Biochemist: The target is an SKP1-like protein from Caryophyllales, possibly just one domain, and the binder is an 89-residue minibinder.

Target: MSPSPSPSPSTSSTNKRKIKLRSSDGKTFEVEEEVAMQSETIKSMIEVVPIPEVSGKTLSLVIDYCNKNKDDLHDDLIDWALRLFEADQAAFFDLVLAAHYLKIKSLEDLTSKTVAGVIRGKSLEEIRQTFNINK

Starting binder: MSEAYRELARKIEELRRRFPGHPLFELVDKYLETAKDVRNKEDFMKWFRGAISDLTDHISESEEDHELLEEIAEALMDFFMRFEDEENQ

The predicted pose of the binder on its target:
Amino acid sequence: MSPSPSPSPSTSSTNKRKIKLRSSDGKTFEVEEEVAMQSETIKSMIEVVPIPEVSGKTLSLVIDYCNKNKDDLHDDLIDWALRLFEADQAAFFDLVLAAHYLKIKSLEDLTSKTVAGVIRGKSLEEIRQTFNINK
Amino acid sequence: MSEAYRELARKIEELRRRFPGHPLFELVDKYLETAKDVRNKEDFMKWFRGAISDLTDHISESEEDHELLEEIAEALMDFFMRFEDEENQ
Repeated sequence: MSPSPSPSPSTSSTNKRKIKLRSSDGKTFEVEEEVAMQSETIKSMIEVVPIPEVSGKTLSLVIDYCNKNKDDLHDDLIDWALRLFEADQAAFFDLVLAAHYLKIKSLEDLTSKTVAGVIRGKSLEEIRQTFNINK
Repeated sequence: MSEAYRELARKIEELRRRFPGHPLFELVDKYLETAKDVRNKEDFMKWFRGAISDLTDHISESEEDHELLEEIAEALMDFFMRFEDEENQ
């Protein structure tokens, strides 16, 4: 029996991720994550990543975005951001700040375009309602 | 003067060149001045909604006015994003 087809040269089916370590004198080393995980200190840094500037509610929104964006659901992302803006503007602005803090450029762009988009094609009265400009 | 504010002012000057003589810029200049007093998200949200309300009340339904309002709103959002640099002061 001939051996089965060799693993394809396609992207890392083994998931041999490498991480970068920076020493105190500024030198960088690229090592496999598994190798670095032998250090309990490095392992602790990897297992839970603290994000002190972002609430759990807001981080959940960021994760929802990242999942949809990974799946190339662009039309869904536009609708999702618009609905969030209309339903909970405070959460929307928290998301804007989180996108900037986390350096997620595509989310920054989405949020900026969402605000412009809620203006485009709307009457002045519709704009006032969308921005919760009440009397 | 913060970098976020300088970028906002620069963006507004660009818009002024694209929409020369537009009367809305008198009102925009008012909000540009008060942008210096924004210190946090709560201040921004109040200031932003007030600015959009006033700007919306001073434009027509024309395509040009809508485009200007869109561009201003986008510039204010960019200012908000850059605002984070001030939280670590």

What is the site like?

Structural biologist: It is mostly helical. Target residues F93, V96, L97, V115, I119, L124, I127 and F131 form a hydrophobic surface, with charged D94, R120 and R128 alongside. The binder covers it with helices 3 and 4 and the loop between them. Every structure and binding effect here is computed, not measured.

Biochemist: What does K41A do to the binder?

Structural biologist: It is predicted to be harmless. In helix 3, K41 lies against the target's F93, D94 and L97 and forms a salt bridge with D94. Alanine keeps only L97. The bridge seems dispensable, though new hydrogen bonds from binder T56 to target R128 may compensate. The starting sequence remains the working design.

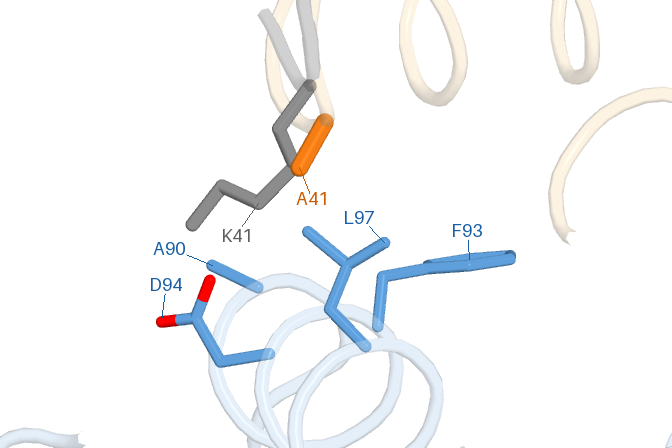
K41A near target A90, F93, D94 and L97, with the old side chain gray, the new one orange and target residues blue. The close-ups each come from a single predicted structure, whose polar contacts are dashed; the discussion ignores those that don't recur across predictions.

Biochemist: And I52R/E70R?

Structural biologist: That variant is expected to be a much weaker binder, with no reliable placement on the target. I52 in helix 3 touches target F131 and I133, while E70 in helix 4 pairs with target R120. One arginine would put charge among hydrophobic groups and the other would face a like charge, so either could be responsible.

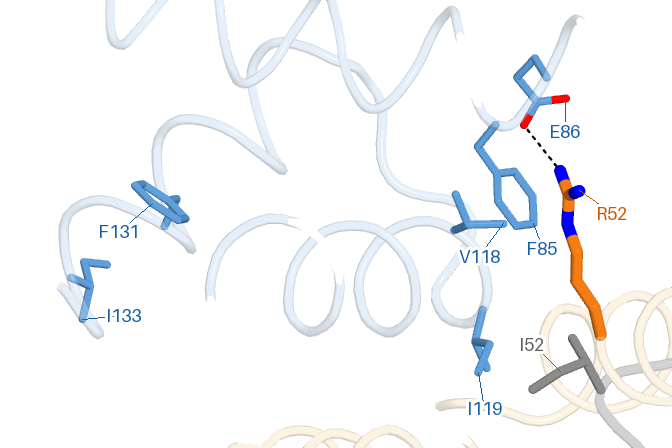
I52R with target V118, I119, F131 and I133.

Biochemist: What about E70D/M81H?

Structural biologist: The pair is predicted to be harmful. Aspartate keeps the R120 salt bridge and adds target A116. Late in helix 4, histidine retains methionine's contacts with target V96 and E108 and the backbone hydrogen bond to H100, but stops packing against H100. Binder F80 also leaves target F93. Poorer packing may explain it, though neither mutation is isolated.

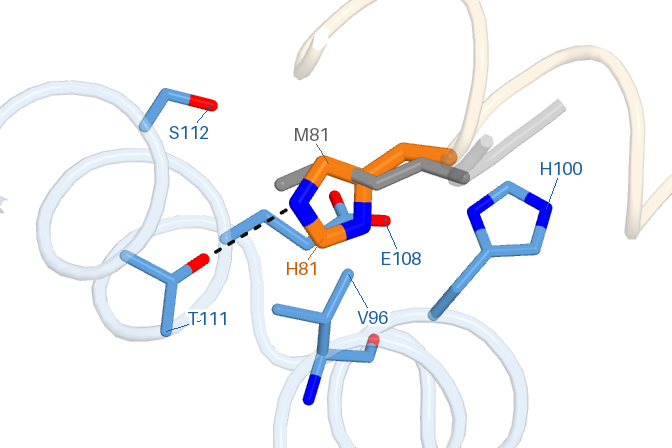
M81H with target V96, H100 and E108.

Biochemist: How does M77L/D85N fare?

Structural biologist: It is predicted to be harmless, without displacing the working design. Leucine preserves this helix 4 position's hydrophobic contacts with target F93, V96 and V115 and adds S112. Further along, N85 rests against target H100, which aspartate only grazed. Binder D78 loses its hydrogen bond to S112, perhaps offsetting those gains.

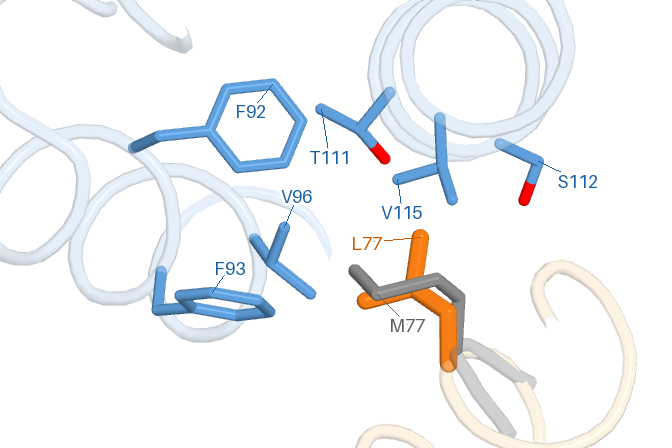
M77L with target F93, V96, S112 and V115.

Biochemist: What happens with A73K/E84K?

Structural biologist: We expect a far weaker binder, and no convincing complex emerges. Both sit in helix 4, where A73 just brushes target V115 and I119, and E84 lies against L97. A long, charged lysine may fit poorly in alanine's small hydrophobic space, but the charge reversal at 84 could also matter.

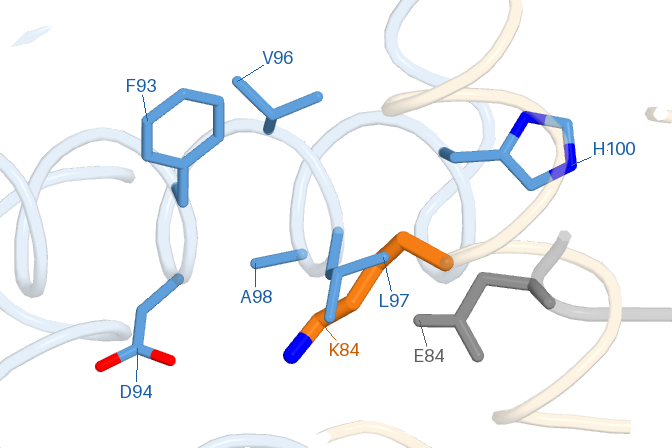
E84K near target F93, L97 and H100, with the variant laid onto the earlier design's pose.

Biochemist: And T56F/E70Y?

Structural biologist: These are predicted to be very harmful together, again leaving the binding mode uncertain. T56 in helix 3 nestles against target L124, I127 and R128, where a phenyl ring might be too large. Tyrosine at 70 also removes the charge that pairs with R120. Their effects cannot be separated.

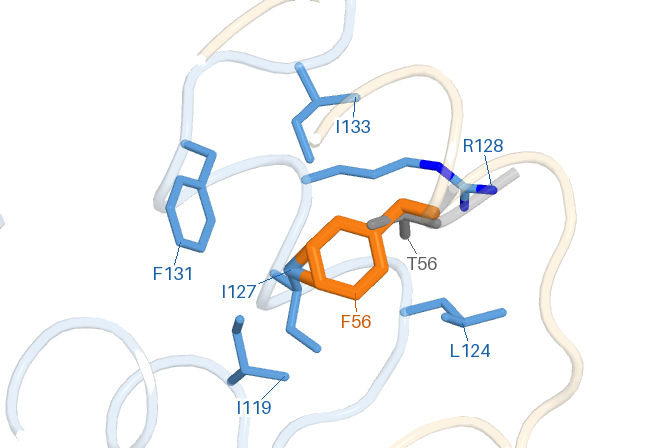
T56F with target L124, I127 and R128.

Biochemist: What does I59V do?

Structural biologist: The prediction is that it is harmless. This residue sits in the loop between the two interface helices, and valine touches target L124 just as isoleucine does. The extra carbon appears unnecessary, but removing it brings no advantage, so I59 stays.

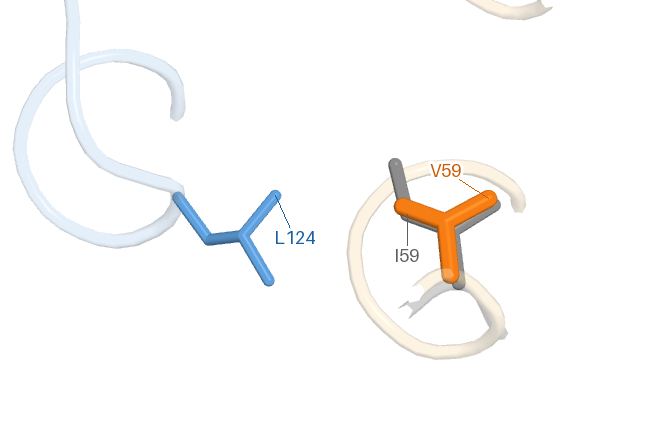
I59V beside target L124.

Biochemist: How about K41W/H66Q?

Structural biologist: This variant is expected to be a weaker binder. Glutamine, early in helix 4, preserves histidine's hydrogen bond to the backbone of target K122. Tryptophan keeps F93 but loses D94 and L97, while binder M45 and F48 lose target A90 and F93, respectively. The bulky ring may disturb its neighbors, although H66Q could contribute.

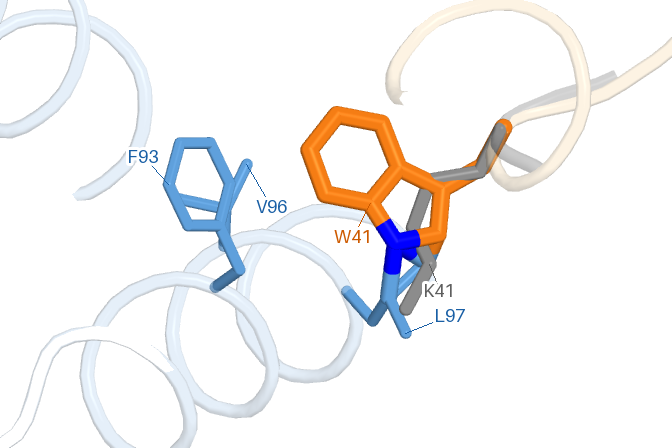
K41W near target F93, V96 and L97, with the old binder laid onto the new pose.

Biochemist: And V28I/M81I?

Structural biologist: Together they are predicted to be harmless, and neither is kept. Position 28, in helix 2, makes no lasting target contact with either side chain. I81 still lies against target V96 and H100, but gives up E108 and the backbone hydrogen bond to H100, suggesting that those are not essential.

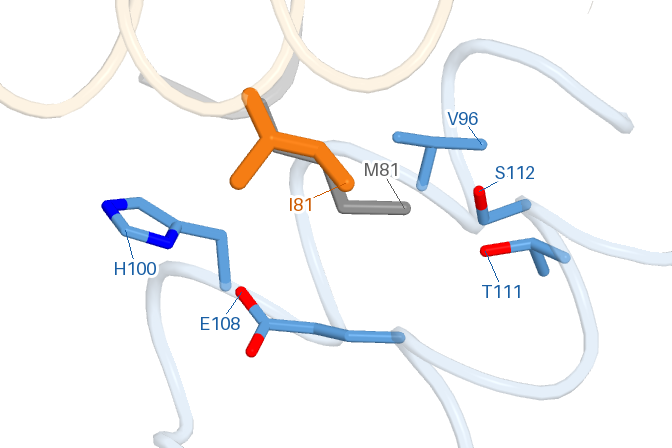
M81I with target V96, H100 and E108.

Biochemist: What about K41V?

Structural biologist: Neither a stronger nor a weaker binder is expected. Valine only skims target F93, D94 and L97 and cannot form the salt bridge. As with alanine, binder M45 picks up target Q89 and T56 gains hydrogen bonds to R128. Small side chains seem acceptable here.

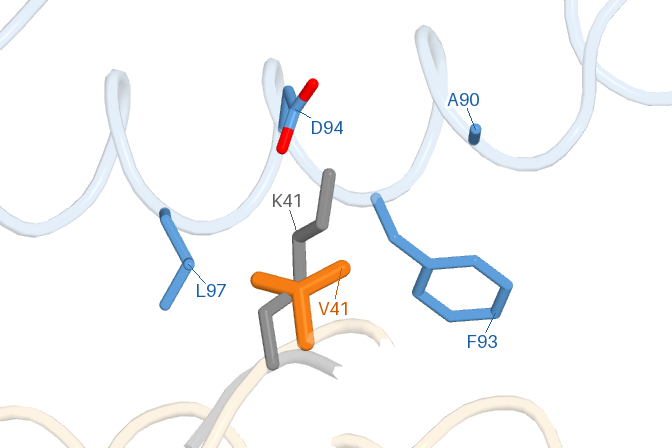
K41V with target F93, D94 and L97.

Biochemist: What comes of L69Y?

Structural biologist: It is predicted to be harmless. Leucine and tyrosine both reach from helix 4 to target I119. There appears to be room for a ring, but it finds no new partner, and the working design keeps leucine.

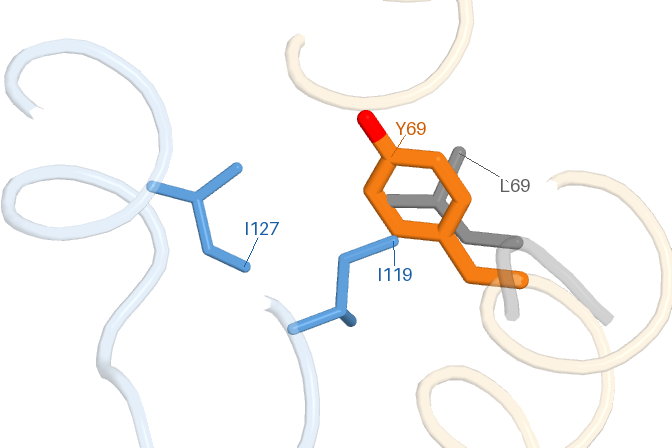
L69Y with target I119 and I127.

Biochemist: And R82S?

Structural biologist: This mutation is predicted to be neutral. Neither residue at this helix 4 position engages the target consistently, which probably explains why the charge can go. Its neighbor M81 trades packing on target H100 for S112. The working design is still the starting sequence.

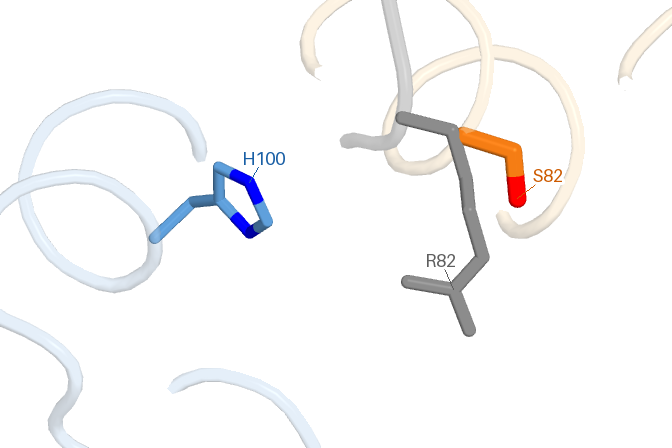
R82S near target H100.

Biochemist: How does M77L/M81P fare?

Structural biologist: It is expected to be a stronger binder and becomes the working design. L77 keeps target F93, V96 and V115 and adds S112. Proline gives up methionine's contacts and only grazes L97. Binder F80 loses F93 and V96, and E84 loses L97, so the contacts do not explain the gain. Proline lacks a backbone NH and may reshape the end of helix 4. M77L made little difference alongside D85N, which hints at proline or the combination, but neither mutation appears alone.

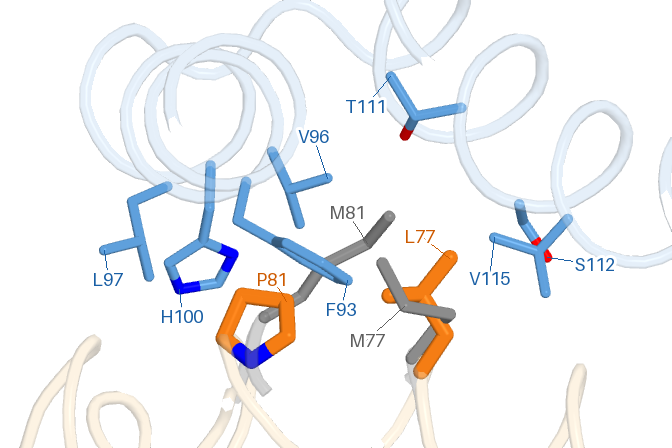
M77L/M81P with target F93, V96, L97, H100, S112 and V115.

Biochemist: What does S53V do on that background?

Structural biologist: It is predicted to be helpful and joins the working design. In helix 3, serine touches target I133, whereas valine rests on F131. Binder I52 loses I133, but R49 picks it up and regains a hydrogen bond to the N132 backbone, and F48 reaches V115. A nonpolar side chain probably suits the aromatic F131 better than a hydroxyl does.

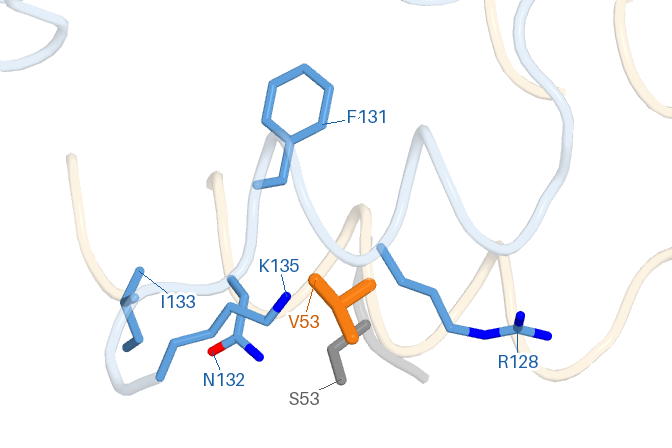
S53V with target F131, N132 and I133.

Biochemist: And K41Y?

Structural biologist: A weaker binder is expected, so lysine stays. Tyrosine keeps target L97, adds F93 and replaces the D94 salt bridge with a hydrogen bond. However, binder F44 loses F93 and L97, and M45 loses A90. Since alanine and valine were tolerated earlier, the likely problem is a large ring disrupting neighboring packing, as the tryptophan variant also suggests.

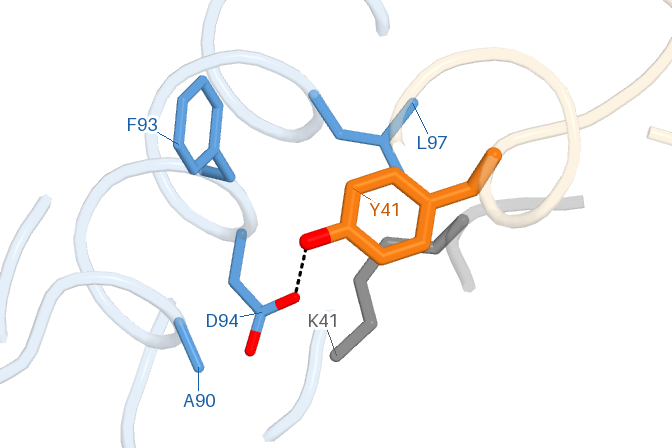
K41Y with target A90, F93, D94 and L97.

Biochemist: What about T56A?

Structural biologist: That is predicted to be harmful. Threonine fits against target L124, I127 and R128, and alanine scarcely reaches them. No other contacts change, so the cost probably comes from leaving this space underfilled.

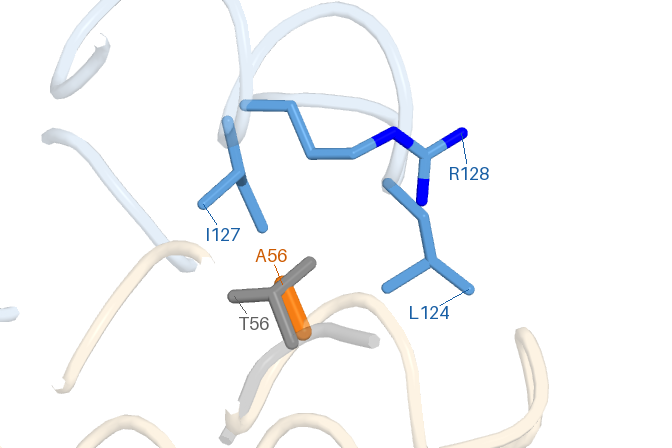
T56A with target L124, I127 and R128.

Biochemist: And I52M/E67D?

Structural biologist: The variant is expected to be a weaker binder and is set aside. Methionine keeps target F131 and adds I119, while position 67 in helix 4 has no steady partner either way. Elsewhere, binder E74 loses target S112 and P81 loses L97. Methionine might shift the fit, or aspartate, a poorer helix former, might unsettle helix 4.

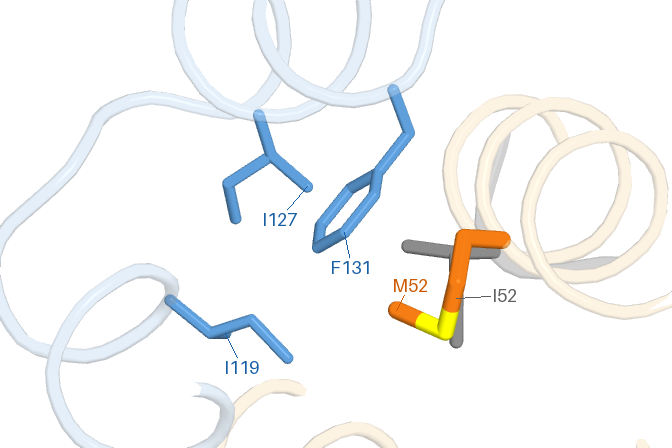
I52M with target I119, I127 and F131.

Biochemist: Which design comes out best overall?

Structural biologist: The one carrying S53V/M77L/M81P. It is expected to be a much stronger binder than the start, and its interface is confidently predicted.

Final binder: MSEAYRELARKIEELRRRFPGHPLFELVDKYLETAKDVRNKEDFMKWFRGAIVDLTDHISESEEDHELLEEIAEALLDFFPRFEDEENQ

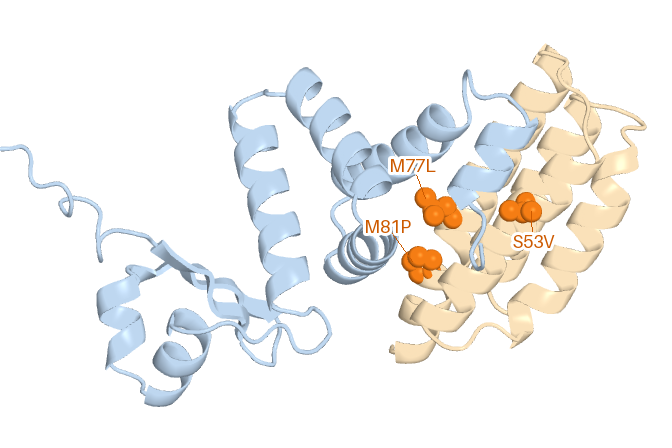
The final complex, with the target pale blue, the binder pale orange and side chains that differ from the start as orange spheres.

Biochemist: So what does this target want from a binder?

Structural biologist: The predictions favor hydrophobic coverage along the site. Binder F44, M45, F48 and L77 surround target F93, while F80 and P81 meet L97, with proline favored in combination with L77. I52 and V53 cover target F131, L69 meets I119, and I59 and the compact T56 lie against L124.

Around that core, the favored design places acids at binder positions 57 and 70, opposite target R128 and R120. Binder R49, E61 and H66 hydrogen-bond to the target backbone, and D78 to S112. Position 41 accepts lysine or a small nonpolar residue.

The predictions argue against a large aromatic at 41 and against trimming T56 to alanine. More tentatively, because the evidence comes from paired mutations, they disfavor positive charge at 52, 73 or 84, a bulky ring at 56, and losing the acid at 70.